Side-chain substitutions in a nanobody against a POTRA domain-containing protein

The target, a POTRA domain-containing protein from a Verrucomicrobiota bacterium: MKALGFLGLFFIMNGSPLFAGPLQFAGGDGSSIESAVIIRGAKNEGEGISAEHQYLSSHFGSWFLKRQALINKKGRFYDQMQITDKTGSDRLVYFDITEFFAK

The starting nanobody: EVQLQASGGGLVQAGGSLRLSCAASGSILGIYYMAWYRQSPGKERELVAKSFNGRTSYADSVKGRFTISNDAAKNTVDLQMNSLKPEDTAVYYCNAYIRLDDGDIIVAPRVWGQGTQVTVSS

The predicted pose of the binder on its target:
């Protein structure tokens, strides 16, 4: 019994390109340039910026942007986002935006 | 402190033209990247036009009608808007990454101008 349902659910969840939304988050947790969250699949900067905000909301809840800077490191572009979370704590979150920046 | 000032908005009839201007003030090495965004009521802010490294690009909805240009001597970026449509009605914002220093790793703070209203009537 239940093994077929379990196996089917597992493969659908792990390898289903049928849920291929245009946006994906890869890379690390955004704590540094080296661990930047990689934004993939944005068709334009508007979608890319929305993806950054979606990531911040899903990981930090309520937040507001204190400042932002663009980093160009050897031709890769990063958004350095300084945010304040709901506890009033500041943090830097790094996004690799090379795929959508300036395109 | 660097500030951006957008100007040139107003009321215009469909088919008309407007020219927006965005000027940077303060002590800067240059404008690393400049863009125009717009926001209609109830919608998210969208990129309209950008200029980076001598290259320009436009949202599909404005291609062929809008032209971004810059004047590095005046630290301004302009948006020429021709063949305006009612759907171009929005608050327009200029945005730039401002280069303050030289280096192998460039860190350019992002600065926003205040909005300028563009209203296109039928």
């Amino acid at each position: 019994m239940k093994a077929l349902g379990f196996l089917g659910l597992f493969f659908i969840m792990n390898g289903s390109p049928l849920f291929a939304g245009p946006l994906q988050f890869a890379g690390g947790d955004g704590s540094s340039i080296e661990s930047a969250v990689i934004i993939r699949g944005a068709k334009n900067e508007g979608e890319g910026i929305s993806a950054e905000h979606q990531y911040l909301s899903s990981h930090f809840g309520s937040w507001f942007l204190k400042r932002q800077a663009l980093i160009n490191k050897k031709g890769r572009f990063y958004d350095q986002m300084q945010i304040t979370d709901k506890t009033g704590s500041d943090r830097l979150v790094y996004f690799d935006i090379t795929e959508f920046f300036a395109k | 402190e660097v500030q951006l000032q957008a100007s040139g908005g107003g009321l215009v009839q469909a088919g008309g033209s407007l020219r927006l201007s965005c000027a940077a003030s303060g002590s800067i090495l240059g404008i690393y990247y400049m863009a125009w965004y717009r926001q209609s009521p109830g919608k998210e802010r969208e990129l309209v036009a950008k200029s980076f490294n001598g290259r320009t690009s436009y949202a599909d909805s404005v291609k062929g009608r809008f032209t971004i240009s810059n004047d590095a001597a005046k630290n301004t970026v302009d948006l020429q808007m021709n063949s305006l449509k009612p759907e171009d009605t929005a608050v327009y914002y200029c945005n730039a990454y401002i280069r303050l220093d030289d280096g192998d790793i460039i860190v350019a703070p992002r600065v926003w101008g205040q909005g300028t209203q563009v209203t296109v009537s039928s």

The site comprised the target's strand residues Arg67 to Lys73, Phe77 and Asp79, its helix residue Glu45, and the loop from Phe101 to Lys103. At the start, the binder's CDR3 paired backbone to backbone with target Gln68, Leu70 and Asn72, while CDR1 and CDR2 reached Glu45 and the mostly hydrophobic Leu70, Phe77, Phe101 and Ala102. Numbering is sequential along each chain, not by an antibody scheme. All structures and outcomes here were computed, and none was measured. Each step altered the template, meaning the best design up to that point.

1. Changing isoleucine 105 to valine and arginine 110 to tyrosine, both in CDR3, decreased predicted affinity. Val105 still lay against target Lys73. Tyr110 kept the backbone pairing and packing with target Gln68 but lacked arginine's additional hydrogen bond to it. That loss may have mattered, though the smaller valine could also have contributed.

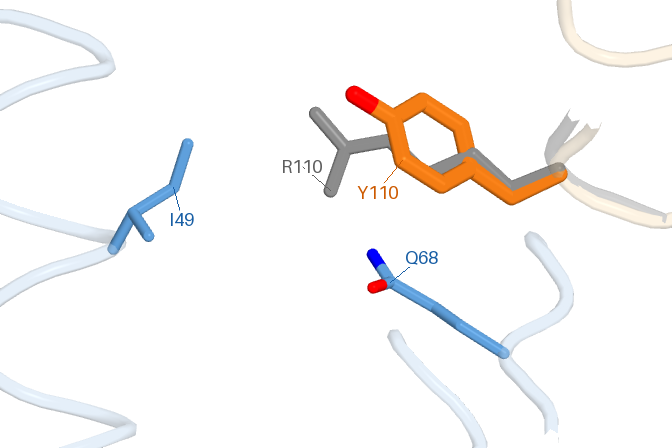
Arginine 110 to tyrosine near target Ile49 and Gln68, with the old side chain gray, the new one orange and target residues blue. Here and below, any dashes link polar atoms that lie close in one sampled model; the text goes by what most predictions agree on, which may be fewer bonds.

2. Asparagine 53 to aspartate and serine 57 to lysine, in CDR2, gave a better predicted binder, which became the template. Position 53 had no lasting target contact either way. Lys57 reached target Lys103, which serine had not. Two lysines can rest their hydrocarbon stems together while keeping their charges apart, a plausible benefit, although neither substitution was tested alone.

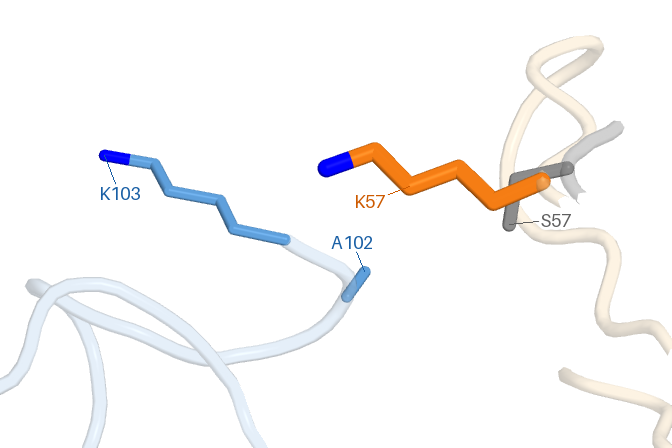
Serine 57 to lysine beside target Ala102 and Lys103, with the old binder overlaid on the new pose.

3. With isoleucine 105 to phenylalanine, the design was much less likely to bind, by the model. The ring kept the contact with target Lys73 and added one with Ile71, so the contact changes did not explain the drop. A rigid aromatic group may have fitted poorly beside the paired strands.

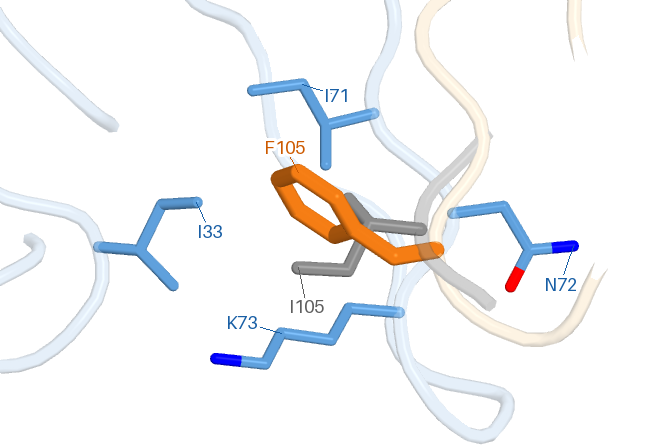
Isoleucine 105 to phenylalanine among target Ile33, Ile71, Asn72 and Lys73.

4. Lysine 50 to tyrosine in CDR2, with isoleucine 106 to tryptophan in CDR3, was predicted to be very harmful. Lys50 had formed a salt bridge with target Glu45 and a hydrogen bond to the Lys103 backbone. Tyr50 instead touched Ala102 and bonded to its backbone. Trp106 kept its backbone pairing with target Asn72 and added packing there and on Leu70. Binder Tyr32 also gained target Phe77, and binder Lys57 bonded to the Lys103 backbone. Despite these gains, one or both large rings may have been awkward to accommodate.

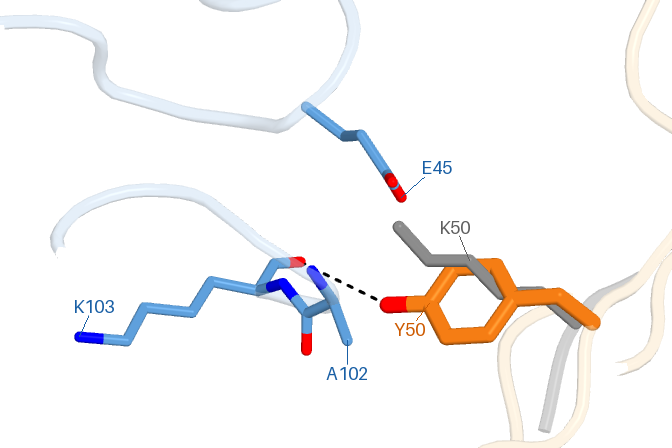
Lysine 50 to tyrosine near target Glu45, Ala102 and Lys103.

5. Predicted affinity decreased sharply after tyrosine 32 to proline and tyrosine 33 to proline in CDR1. Position 32 lost its contact with target Leu70 and hydrogen bond to Asn72. Position 33 retained target Phe101 but lost Ala102 and the bond to Glu45. The pose shifted, and binder Lys50 let go of the target's Lys103 backbone. Prolines lack tyrosine's reach and hydroxyl group, and they may also have distorted the loop.

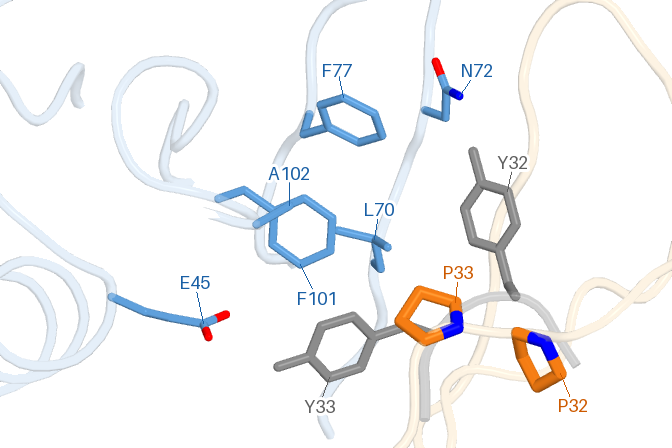
Tyrosine 32 to proline and tyrosine 33 to proline facing target Glu45, Leu70, Asn72, Phe77, Phe101 and Ala102.

6. Lysine 57 to asparagine made a poorer predicted binder. The shorter side chain no longer held target Lys103 or any other target residue. This single substitution supported the idea that lysine's reach was useful here.

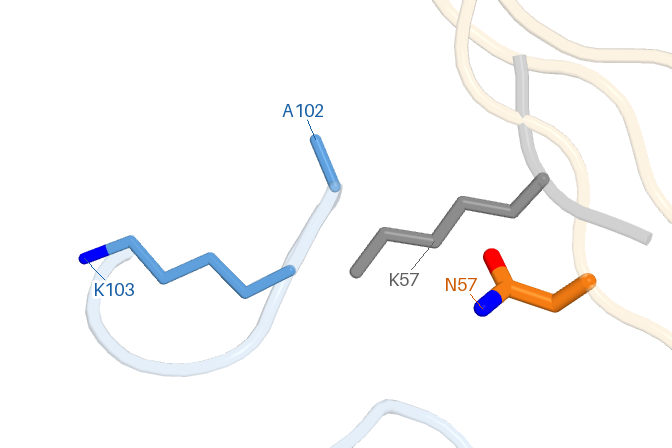
Lysine 57 to asparagine beside target Ala102 and Lys103.

7. Phenylalanine 52 to arginine in CDR2 and aspartate 104 to threonine in CDR3 left the design far less likely to bind, by the model. Phe52 had rested on target Phe77, Phe101 and Ala102, while Asp104 had only grazed Asn72 and Lys74. The variant could not be placed reliably, so its contacts were unknown. A charge facing that hydrophobic patch was one possible cause.

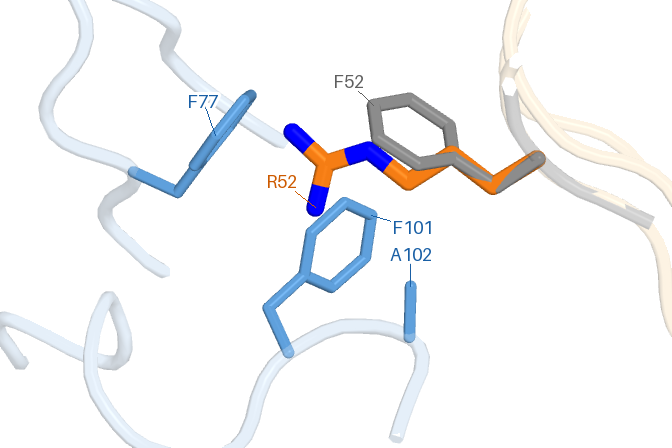
Phenylalanine 52 to arginine near target Phe77, Phe101 and Ala102, with the variant overlaid on the earlier pose.

8. Phenylalanine 52 to aspartate plus isoleucine 106 to glutamate produced a much poorer predicted binder. Asp52 kept none of the ring's contacts, whereas Glu106 preserved the backbone pairing with target Asn72. Binder Lys50 and Lys57 both lost hold of target Lys103. Carboxylates are costly to shield from water, which could have counted against either substitution.

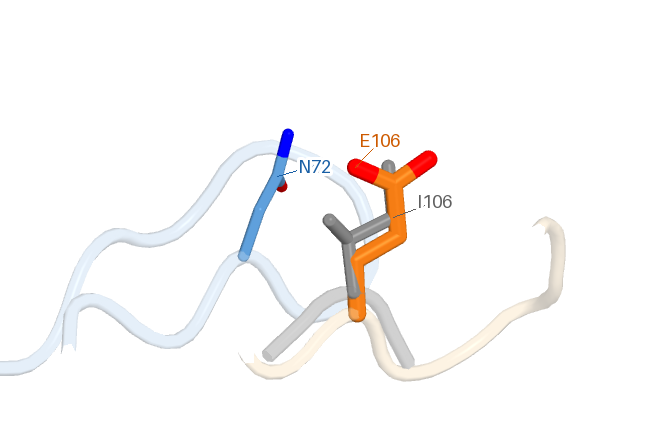
Isoleucine 106 to glutamate beside target Asn72.

9. Pairing phenylalanine 52 to leucine with tyrosine 97 to histidine in CDR3 greatly decreased predicted affinity. Of the ring's target partners, Leu52 kept only Phe101. His97 stayed against target Leu70 but lost the hydrogen bond to Gln68, and binder Lys50 lost its bond to the target's Lys103 backbone. Histidine may have been too polar beside Leu70, but its effect could not be separated from leucine's.

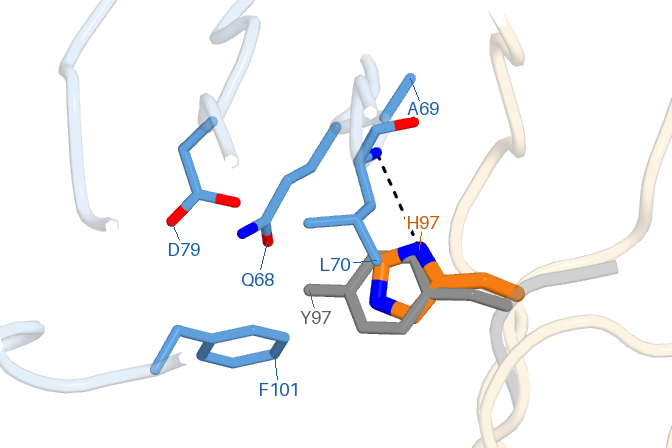
Tyrosine 97 to histidine among target Gln68, Ala69, Leu70, Asp79 and Phe101.

10. Tyrosine 33 to tryptophan, together with arginine 55 to asparagine in CDR2, was predicted to be harmful. Trp33 still met target Phe101 but gave up Ala102 and the hydroxyl's bond to Glu45. Arg55 had only brushed target Ala102, and Asn55 made no lasting contact. The larger ring thus covered no new target residue, though either substitution could have caused the decline.

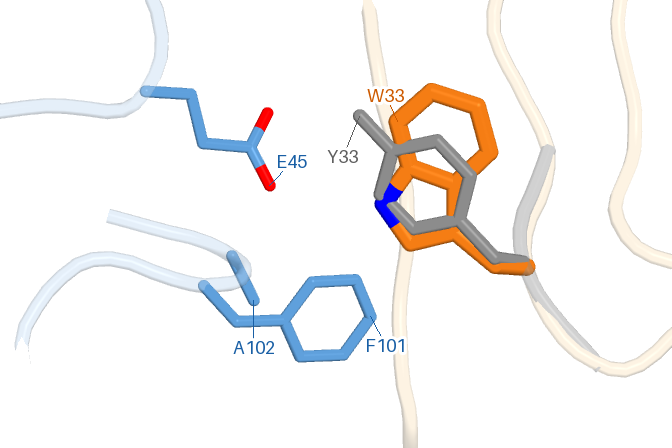
Tyrosine 33 to tryptophan near target Glu45, Phe101 and Ala102.

11. Lysine 57 to glutamate made binding much less likely, by the model. An acid might seem a natural partner for target Lys103, but Glu57 scarcely reached it and formed no salt bridge. As with asparagine, the shorter stem probably cost packing. The negative charge may have added a penalty, since Lys103 ends the modelled target chain and carries its terminal carboxylate.

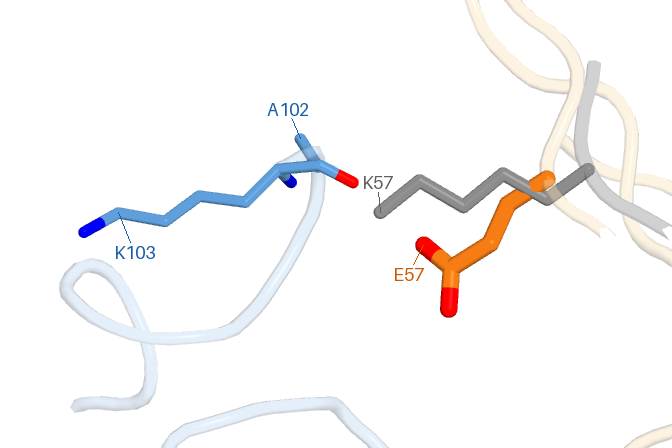
Lysine 57 to glutamate beside target Ala102 and Lys103.

12. Tyrosine 97 to leucine was predicted to be harmless, with no clear gain, so the template kept tyrosine. Leu97 lost the hydrogen bond to target Gln68, retained Leu70 and added Phe101, while binder Val107 lost contact with target Ile71. The bond therefore looked dispensable when a hydrophobic side chain filled this position.

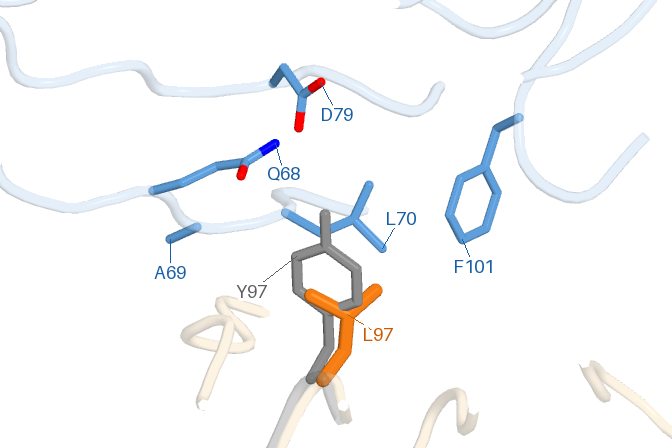
Tyrosine 97 to leucine among target Gln68, Ala69, Leu70, Asp79 and Phe101.

13. Leucine 29 to phenylalanine in CDR1 and phenylalanine 52 to glycine increased predicted affinity, and both entered the template. Neither new residue held a target contact, so position 52 gave up Phe77, Phe101 and Ala102. Binder Tyr33 gained target Leu70 but lost its bond to Glu45. Binder Ile106 settled against target Asn72, and binder Lys50 lost its bond to the Lys103 backbone. Removing the side chain may have let the loops reseat in a way that arginine, aspartate or leucine had not, or Phe29 may have helped indirectly.

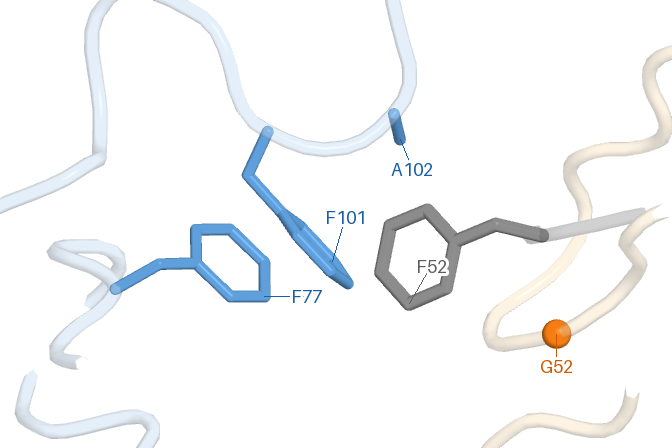
Phenylalanine 52 to glycine facing target Phe77, Phe101 and Ala102.

14. A far poorer predicted binder came from arginine 55 to leucine with isoleucine 106 to glutamine. In the new template Arg55 bonded to the target's Ala102 backbone, which a leucine side chain cannot do. Gln106 kept the backbone pairing with target Asn72 but lost isoleucine's packing against it. Either loss could have mattered.

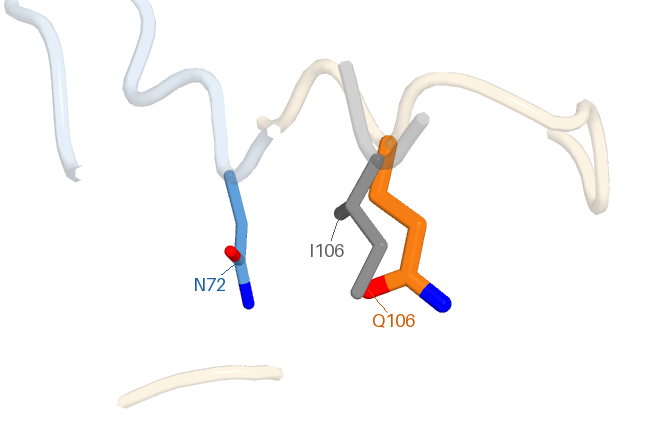
Isoleucine 106 to glutamine beside target Asn72.

15. Arginine 55 to glycine and aspartate 104 to serine were together predicted to be very harmful, and no dependable pose emerged. Glycine removed the side chain that had bonded to target Ala102, while Asp104 had only skimmed target Asn72. Both steps that replaced Asp104 lost the pose, hinting at a role in shaping CDR3, but each also altered CDR2.

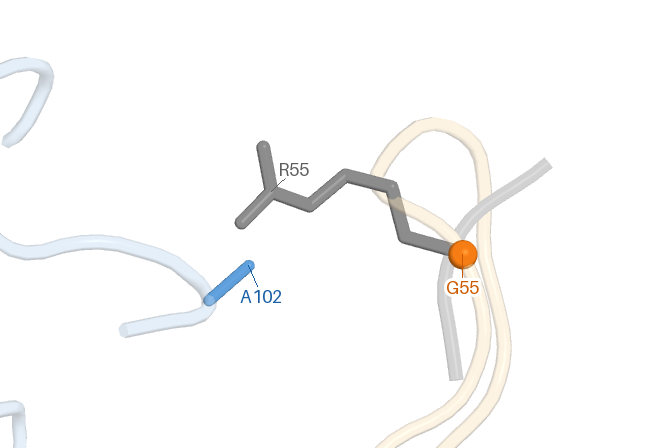
Arginine 55 to glycine near target Ala102, with the variant overlaid on the earlier pose.

16. Lysine 50 to isoleucine made the design more likely to bind, by the model, and was kept. The salt bridge to target Glu45 gave way to packing against Phe101 and Ala102. The binder's framework residues Tyr37 and Leu47 now met Glu45, and its Arg55 reached target Phe77. A compact hydrophobic residue apparently suited this spot, perhaps helped by the room Gly52 left. The earlier tyrosine was bulkier and had been tried alongside Phe52 and Trp106.

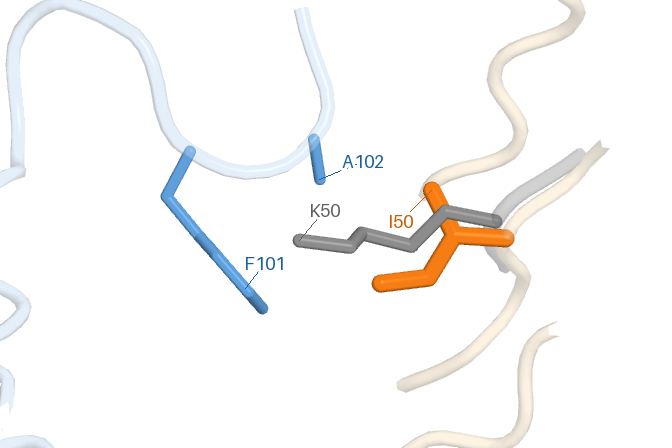
Lysine 50 to isoleucine beside target Phe101 and Ala102, with the old binder overlaid on the new pose.

The best design was the one from step 16: EVQLQASGGGLVQAGGSLRLSCAASGSIFGIYYMAWYRQSPGKERELVAISGDGRTKYADSVKGRFTISNDAAKNTVDLQMNSLKPEDTAVYYCNAYIRLDDGDIIVAPRVWGQGTQVTVSS

It carried Phe29, Ile50, Gly52, Asp53 and Lys57, had a confidently modelled interface, and was a far better predicted binder than the starting nanobody.

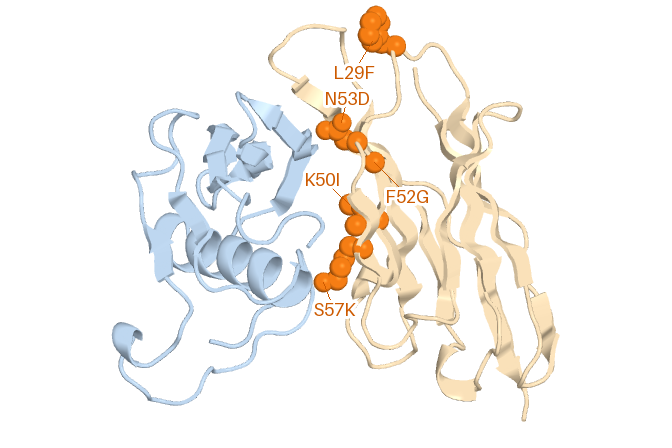
The final complex, with the target pale blue, the binder pale orange and side chains that differ from the start as orange spheres.

Overall, the predictions favored a CDR3 strand pairing through binder Ile106, Ala108 and Arg110 with target Asn72, Leu70 and Gln68, with Ile105 and Val107 against target Lys73 and Ile71. They favored covering the target's Leu70, Phe77, Phe101 and Ala102 with binder Tyr32, Tyr33, a compact hydrophobic residue at 50, and tyrosine or leucine at 97. Long, basic side chains at binder positions 55 and 57 suited the target's terminal loop. Target Glu45 needed no salt bridge in the final design, where binder Tyr37 supplied a hydrogen bond, and glycine served at binder position 52 when accompanied by Phe29.

The clearest things to avoid in the binder, by the model, were phenylalanine at 105 and asparagine or glutamate at 57. Prolines at 32 and 33, charges at 52, tryptophan or polar residues at 106, and replacements of Arg55 or Asp104 also fared poorly, though only as parts of paired substitutions.